User: The target is an NAD(P)-binding domain-containing protein from Thermus scotoductus, possibly just one domain of it. What site is the nanobody modelled against?

Target sequence: MLGLIGLGRMGLSMAKRWRARSLPVVGYDPDLEAQARARKEGIRVASSLADLAGQLTSPKTFWLMVPAGAVDSVLEGLAPYLSPEDLVVDGGNSFYRESQRRGEALAQKGVGFVDVGVSGFPG

Starting nanobody: EVQLVESGGGLVQAGGSLGLSCSASGLDVSTNNMGWYRQAPGKQREFVARIYFTGIPLYADTVKGRFTISRDNAKNTVYLQMNSLKPEDTAVYYCSSPAGPNNYYWGQGTLVTVSS

Backbone model:
């Protein structure tokens, strides 16, 4: 079960792709219109970050599909729900130095951070 | 019962390469996160690499670019390819998988010695 944060055009497209590949996903976006659109497409949507974290099996995986400027705000909101061995993936267009800073900060808590950038999903 | 069995450890010269294997039973490597840790003499066990069930790898900064984690789901086996080895990589290497909140399955370990 993967957590997907950001249900704009790119995030919703990714969620539908994962569902088509039988990869279980729960989405979240603070925008109620984005939530409604995702639910209409058959995507399971959490009501809050707390609800999202509660639906994931530890170790948790959070995949971010948010604008680069929103990443730090999302990480701040996730902080109470992050535990050792959890993974945060930044699927957006973050700068390398910002990704390095975020990875170092999360590593202090035993939390992994990976920036897949424009090169896409590994594997 | 879950068992993780490491193999492939040995003596290697600095700059050399070595491949480790972890054969799993009682759990499925394709649906579980799998990891490698190491413990040098007199030090605490430290994270080396992890492959998430999605196939996404994560590496400790000290090994990035030199080590590669991979898996073969058909063989239920996880690998750690170690290149450009340094004396500082000398340690017992352990395969692991989460067993629950803050709990892990561990293998017996395999010794890697890197000589200068």

Expert: The site combines target strand residues, including Trp63, Leu87 and Val114, with loops carrying Pro59 and Glu85. Initially, the binder's Tyr52 and Ile56 meet the hydrophobic strands, while its Arg50 and Tyr104 engage the glutamate. Numbering runs sequentially along each chain, without an antibody scheme. All structures and outcomes here are computed predictions, not measurements.

User: The first round changes the binder with Leu58Met, Gly100Ser and Pro101Leu. What happens?

Expert: The variant ranks lower, so the start remains the parent sequence, the best design so far. In CDR2, Leu58 grazes target Gly112, Phe113 and Val114, while the two CDR3 residues lack stable contacts. The variant cannot be placed reliably, leaving the cause unclear.

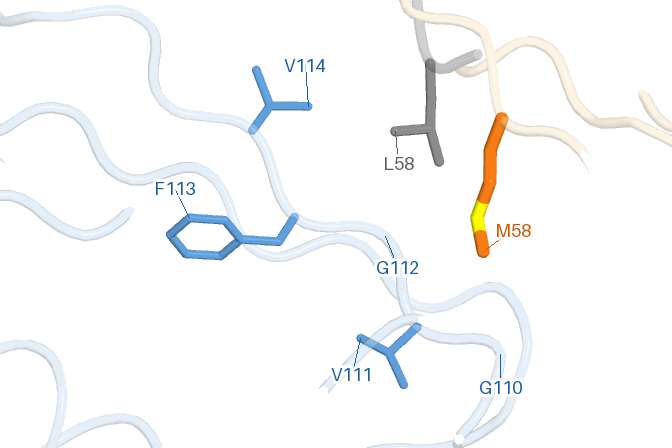
Leu58Met is shown near target Gly112, Phe113 and Val114, with the old side chain gray, the new one orange and target residues blue. Each close-up shows one of several predicted models, with close polar atoms joined by dashes; the discussion ignores those that don't recur across predictions.

User: What about Asn33Asp with Tyr52Phe?

Expert: This pair is predicted to weaken binding. Asn33 in CDR1 brushes target Pro59, and Tyr52 in CDR2 rests against target Leu87. The new arrangement is uncertain, but losing the hydroxyl or adding negative charge near target Glu85 could be costly.

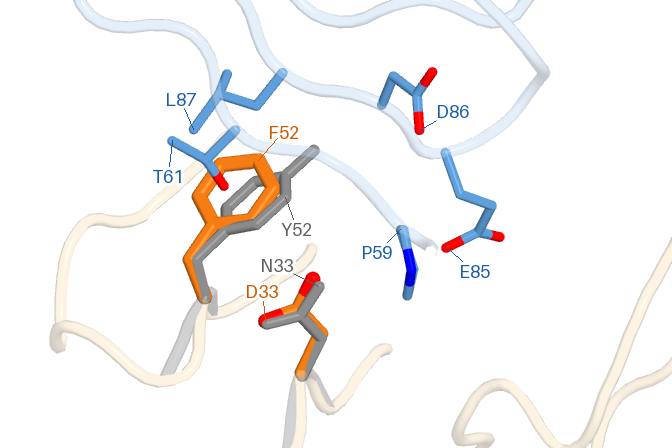
Tyr52Phe and Asn33Asp are overlaid on the parent's pose beside target Pro59, Glu85 and Leu87.

User: And Tyr52Thr with Ile56Pro?

Expert: The result is inferior by the score. Tyr52 covers target Leu87, and Ile56 nestles among target Trp63, Leu87, Val114, Phe121 and Pro122. No dependable pose emerges; threonine offers less hydrophobic surface, and proline may distort CDR2.

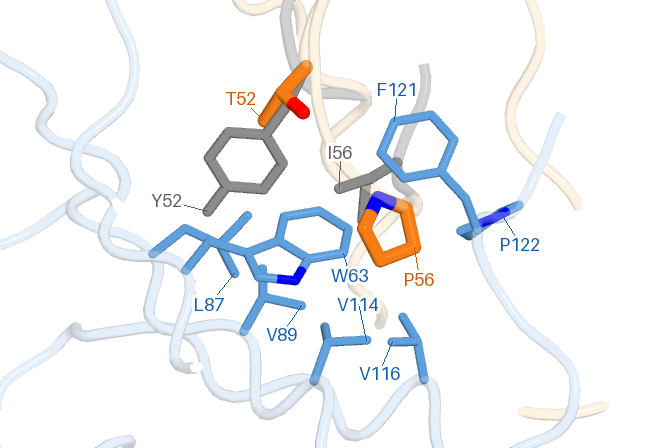
Ile56Pro and Tyr52Thr are superimposed on the parent's pose near target Trp63, Leu87 and Val114.

User: How do Arg50Asn and Tyr104Arg fare?

Expert: They are predicted to diminish binding. Target Glu85 originally takes a salt bridge from Arg50 in CDR2 and a hydrogen bond from Tyr104 in CDR3. Neutral asparagine cannot keep that bridge, a plausible cost, although the variant's contacts are unresolved.

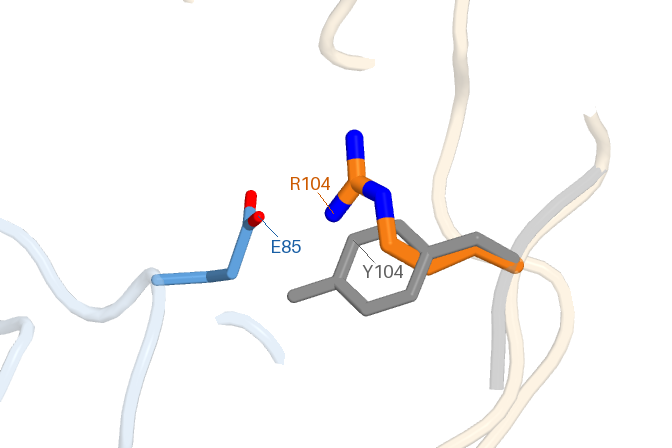
Tyr104Arg is laid onto the parent's pose beside target Glu85.

User: What do Thr54Ile, Leu58Met and Tyr104Arg do?

Expert: Together they are predicted to strengthen binding, and this becomes the parent sequence. In CDR2, Thr54 only skims target Leu2 and Phe121, whereas Ile54 sits against target Trp63 and Leu87, suitable partners for a nonpolar side chain. Met58 settles onto target Gly112, and Arg104 replaces the hydrogen bond to target Glu85 with a salt bridge. Those last two changes also appear in lower-ranked variants, so context seems to matter.

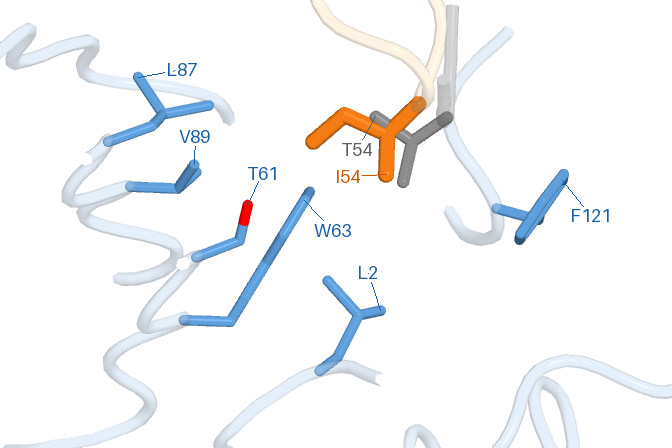
Thr54Ile is shown among target Leu2, Trp63, Leu87 and Phe121.

User: What follows from Ala99Val and Pro101Val?

Expert: The design ranks higher, and both changes carry forward. Binder position 99 has no persistent contact either way, while Val101 gains a faint touch on target Ser58 and Ser83. That explains little; an altered CDR3 shape is one possibility.

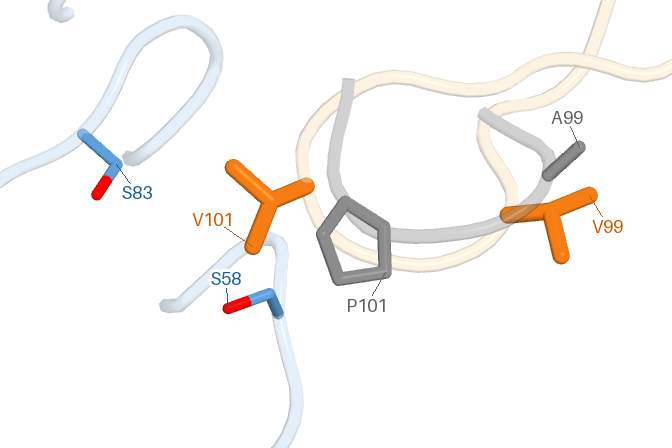
Pro101Val and Ala99Val appear with target Ser58 and Ser83.

User: How about Val101Ile and Arg104Tyr?

Expert: This combination ranks lower. Ile101 brushes the same target serines as valine, while Tyr104 trades the salt bridge with target Glu85 for a hydrogen bond and packing. Binder Pro98 also gains contact with that glutamate, but the charge pair may be worth more.

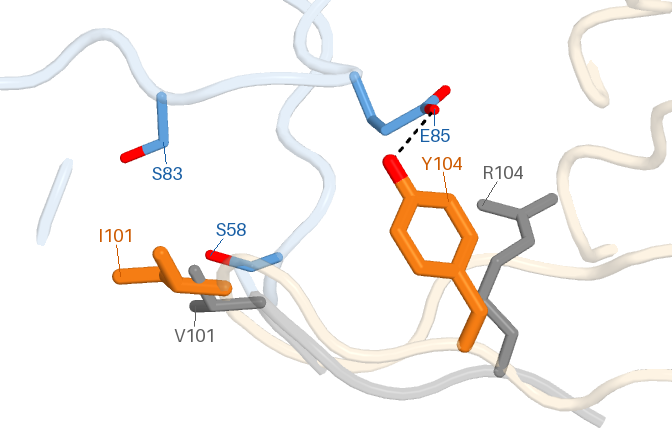
Arg104Tyr and Val101Ile are drawn with target Ser58, Ser83 and Glu85.

User: Suppose the changes are Tyr52Asn, Ile56Leu and Arg104Ser?

Expert: They are predicted to weaken binding greatly. In the parent sequence, Tyr52 meets target Leu87, Ile56 now lies against target Val89 and Val114, and Arg104 pairs with target Glu85. The variant has no trustworthy placement, perhaps because hydrophobic and charged contacts are disturbed together.

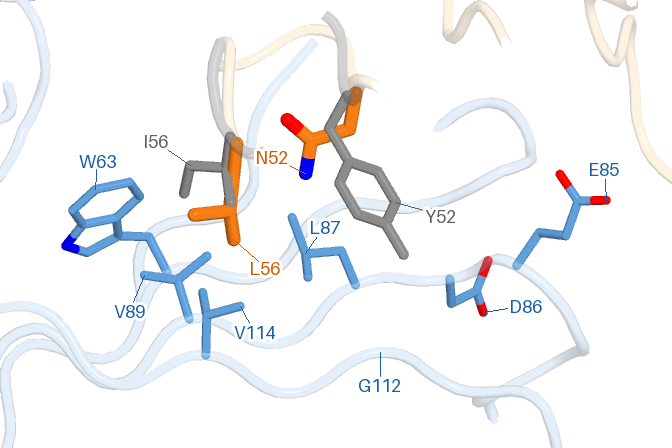
Ile56Leu and Tyr52Asn are overlaid on the parent's pose near target Leu87, Val89 and Val114.

User: And Tyr52Arg, Met58Ile and Pro98Leu?

Expert: That set is far inferior by the score. The original residues lean on target Leu87, Gly112 and Pro59, respectively, and their replacements cannot be located with confidence. Charged arginine may be a poor substitute for an aromatic ring beside leucine.

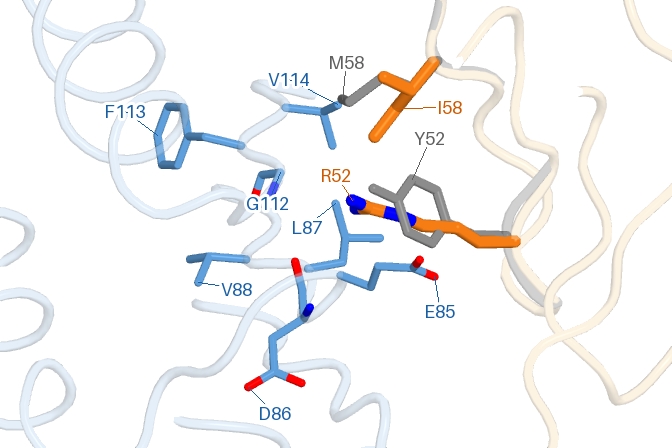
Tyr52Arg and Met58Ile are superimposed on the parent's pose by target Leu87 and Gly112.

User: What does Tyr52Lys with Met58Thr give?

Expert: It ranks much lower. The parent's contacts with target Leu87 and Gly112 give way to an uncertain pose. Lysine brings charge to a nonpolar contact, and threonine may lack methionine's reach, so either could contribute.

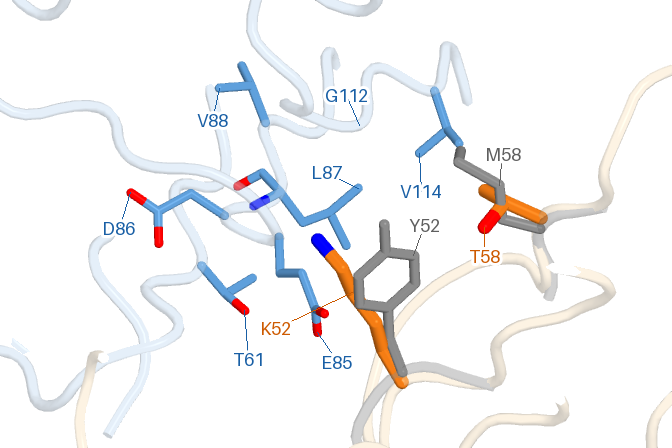
Tyr52Lys and Met58Thr are laid onto the parent's pose near target Leu87 and Gly112.

User: What about Asp28Thr, Thr31Ile and Arg104Tyr?

Expert: These are predicted to diminish binding. Neither CDR1 position holds a lasting contact before or after. Tyr104 again hydrogen-bonds to target Glu85 in place of the salt bridge, and binder Pro98 again meets that residue. The repeat suggests arginine is preferable here, though neither round isolates it.

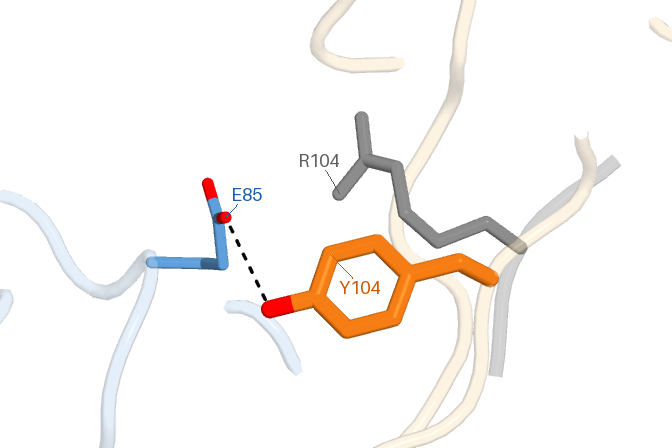
Arg104Tyr is shown beside target Glu85.

User: How does Phe53Leu with Gly100Thr compare?

Expert: It is inferior by the score. Phe53 in CDR2 presses against target Leu23, whereas the smaller Leu53 only grazes target Leu2. Thr100 loses glycine's light contact with target Ser58 and Pro59. Binder Ile54 picks up target Leu2, apparently without making up the difference.

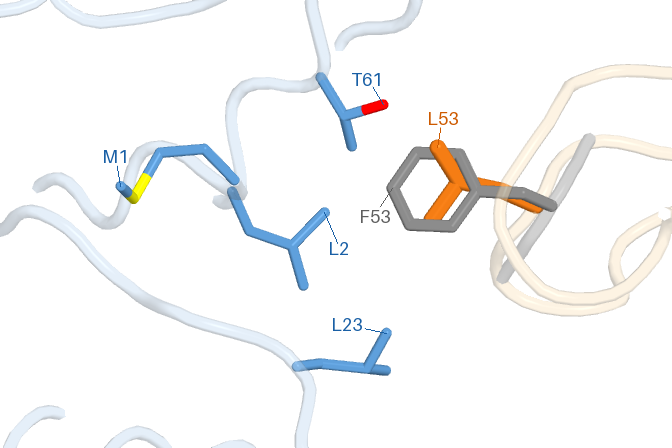
Phe53Leu appears among target Met1, Leu2, Leu23 and Thr61.

User: And Tyr52Trp with Gly100Tyr?

Expert: The pair is predicted to weaken binding sharply. Tyr52 lies on target Leu87 and Gly100 skims target Ser58 and Pro59, but the variant finds no convincing fit. Both replacements add bulk, so crowding is possible even though position 52 stays aromatic.

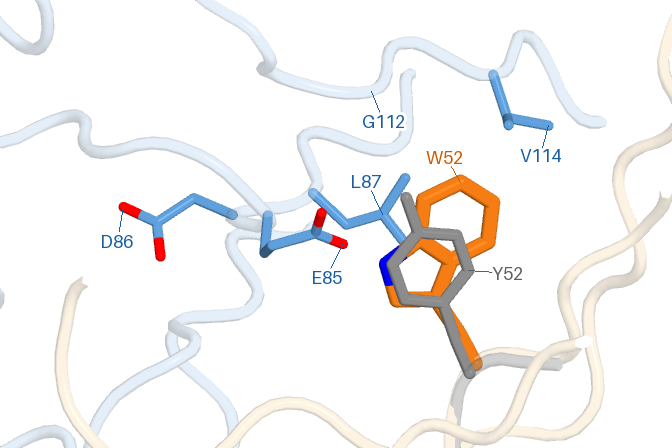
Tyr52Trp is drawn near target Glu85, Leu87 and Val114.

User: What comes of Asn33Asp, Phe53Leu and Arg104His?

Expert: This variant ranks lower. Asp33 keeps marginal contact with target Pro59 and Glu85, and Leu53 exchanges target Leu23 for Leu2. His104, probably neutral, offers target Glu85 a hydrogen bond instead of a salt bridge. Poorer charge matching may outweigh the added contacts of binder Ile54 with target Leu2 and binder Val101 with target Ser83.

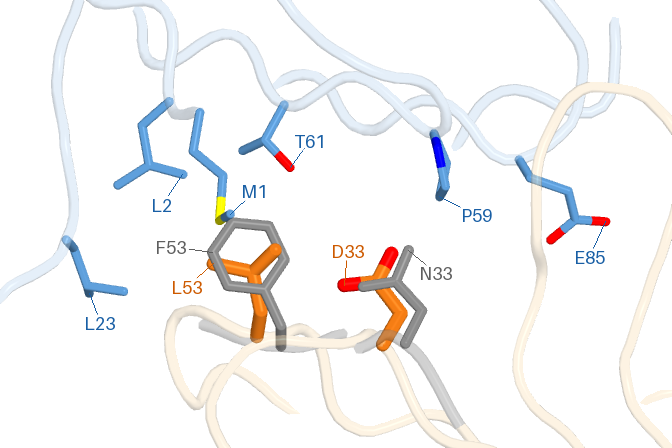
Phe53Leu and Asn33Asp are shown with target Leu2, Leu23, Pro59 and Glu85.

User: How do Ile56Arg, Met58Trp and Pro98His do?

Expert: By the score, they are greatly inferior. Ile56 normally covers target Val89 and Val114, with Met58 on target Gly112 and Pro98 on target Pro59. The new contacts are undetermined, but charge against the valines or a bulky ring against the strand could disrupt the fit.

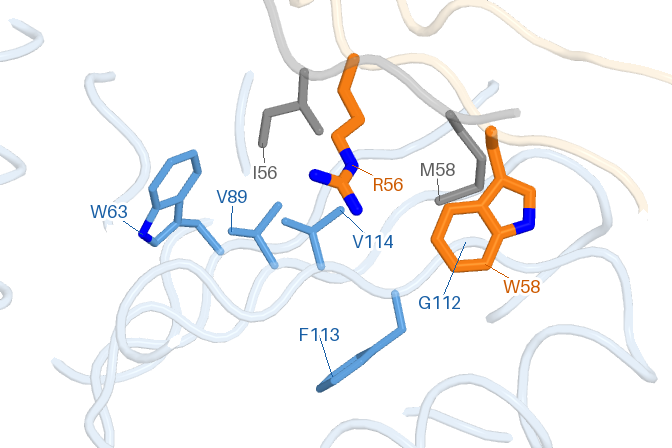
Ile56Arg and Met58Trp appear beside target Val89, Gly112 and Val114.

User: What about Tyr52Gln, Phe53Tyr and Ile54Thr?

Expert: They are predicted to diminish binding substantially. This CDR2 stretch contacts target Leu23, Trp63 and Leu87 in the parent, while the variant cannot be confidently positioned. Every change increases polarity, which probably suits those hydrophobic partners poorly.

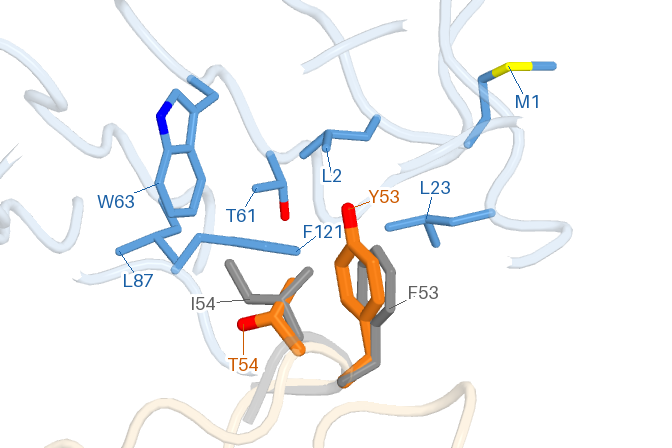
Ile54Thr and Phe53Tyr are overlaid on the parent's pose near target Leu23, Trp63 and Leu87.

User: And Pro98Lys with Gly100Ser?

Expert: These are predicted to boost binding, and both join the parent sequence. Lys98 keeps proline's contact with target Pro59 and also reaches target Glu85. Its positive charge may help there, although no salt bridge is modelled. Ser100 lightly touches target Ser58, losing glycine's brush with target Pro59.

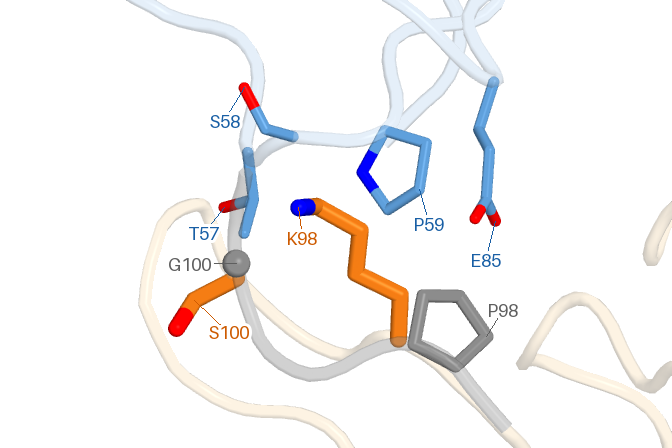
Pro98Lys and Gly100Ser are drawn with target Ser58, Pro59 and Glu85.

User: What happens with Phe53Met and Lys98Met?

Expert: The ranking is about level, so the parent sequence stays. Phe53's packing against target Leu23 and Thr61 becomes glancing contact with target Met1, Leu2 and Thr61. Met98 keeps target Glu85 but swaps Pro59 for Pro84. Binder Ile56 loses target Val89, while binder Asn33 gains packing against target Pro59 and a hydrogen bond to target Glu85's backbone. Gains and losses may cancel.

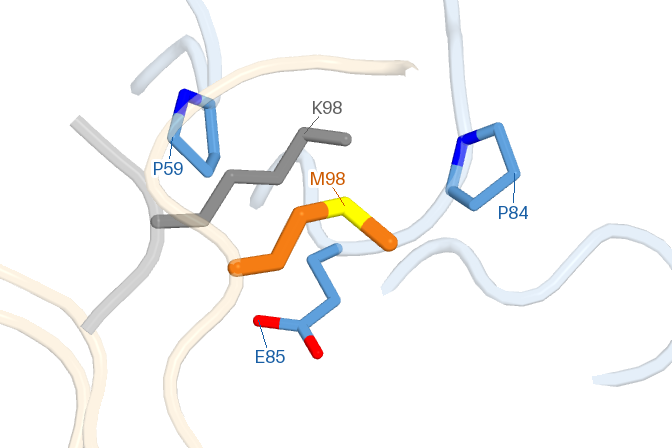
Lys98Met is shown near target Pro59, Pro84 and Glu85.

User: How about Asn32His, Val101Leu and Asn103Thr?

Expert: This design is superior by the score and becomes the parent sequence. Val101 grazes only target Ser58 at this stage, while Leu101 also brushes target Ser83. Binder positions 32 and 103 have no consistent partners before or after, so the contacts leave the gain largely unexplained.

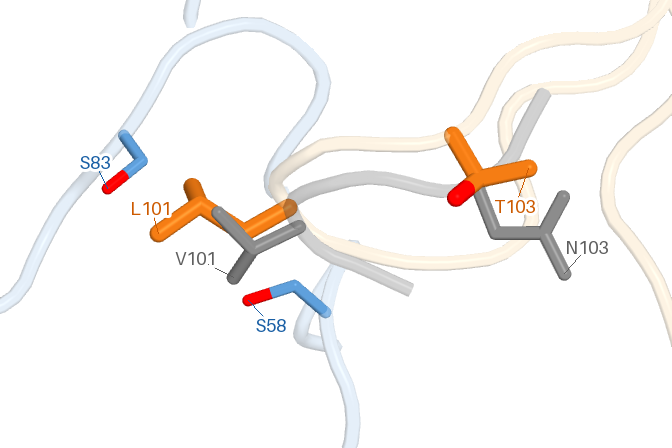
Val101Leu and Asn103Thr appear with target Ser58 and Ser83.

User: Which design is best overall?

Expert: That latest parent sequence, which ranks far higher than the start, with a moderately confident predicted interface. It carries Asn32His, Thr54Ile, Leu58Met, Pro98Lys, Ala99Val, Gly100Ser, Pro101Leu, Asn103Thr and Tyr104Arg.

Final nanobody: EVQLVESGGGLVQAGGSLGLSCSASGLDVSTHNMGWYRQAPGKQREFVARIYFIGIPMYADTVKGRFTISRDNAKNTVYLQMNSLKPEDTAVYYCSSKVSLNTRYWGQGTLVTVSS

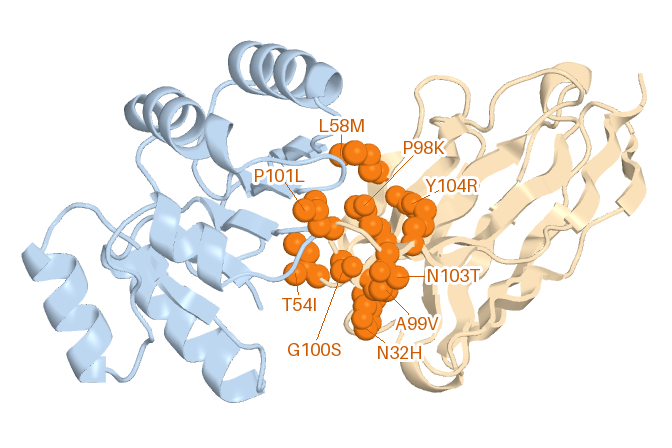
The final complex shows the target in pale blue and the binder in pale orange, with side chains that differ from the start as orange spheres.

User: What does this target want from a binder?

Expert: The predictions favor a hydrophobic CDR2 face: Tyr52 on target Leu87, Phe53 on target Leu23 and Thr61, Ile54 on target Trp63 and Leu87, Ile56 on target Val89 and Val114, and Met58 on target Gly112. They also favor surrounding target Glu85, with salt bridges from binder Arg50 and Arg104 and a hydrogen bond from framework Tyr37. Binder Lys98 lies against target Pro59 and Glu85, though a variant with methionine at both 53 and 98 ranks similarly.

They disfavor added charge or polarity on the hydrophobic face, leucine at 53, aspartate at 33, and losing either arginine. Every variant replacing Tyr52 ranks lower, even with another aromatic ring. Because the changes always come in groups, these preferences for individual positions remain inferences.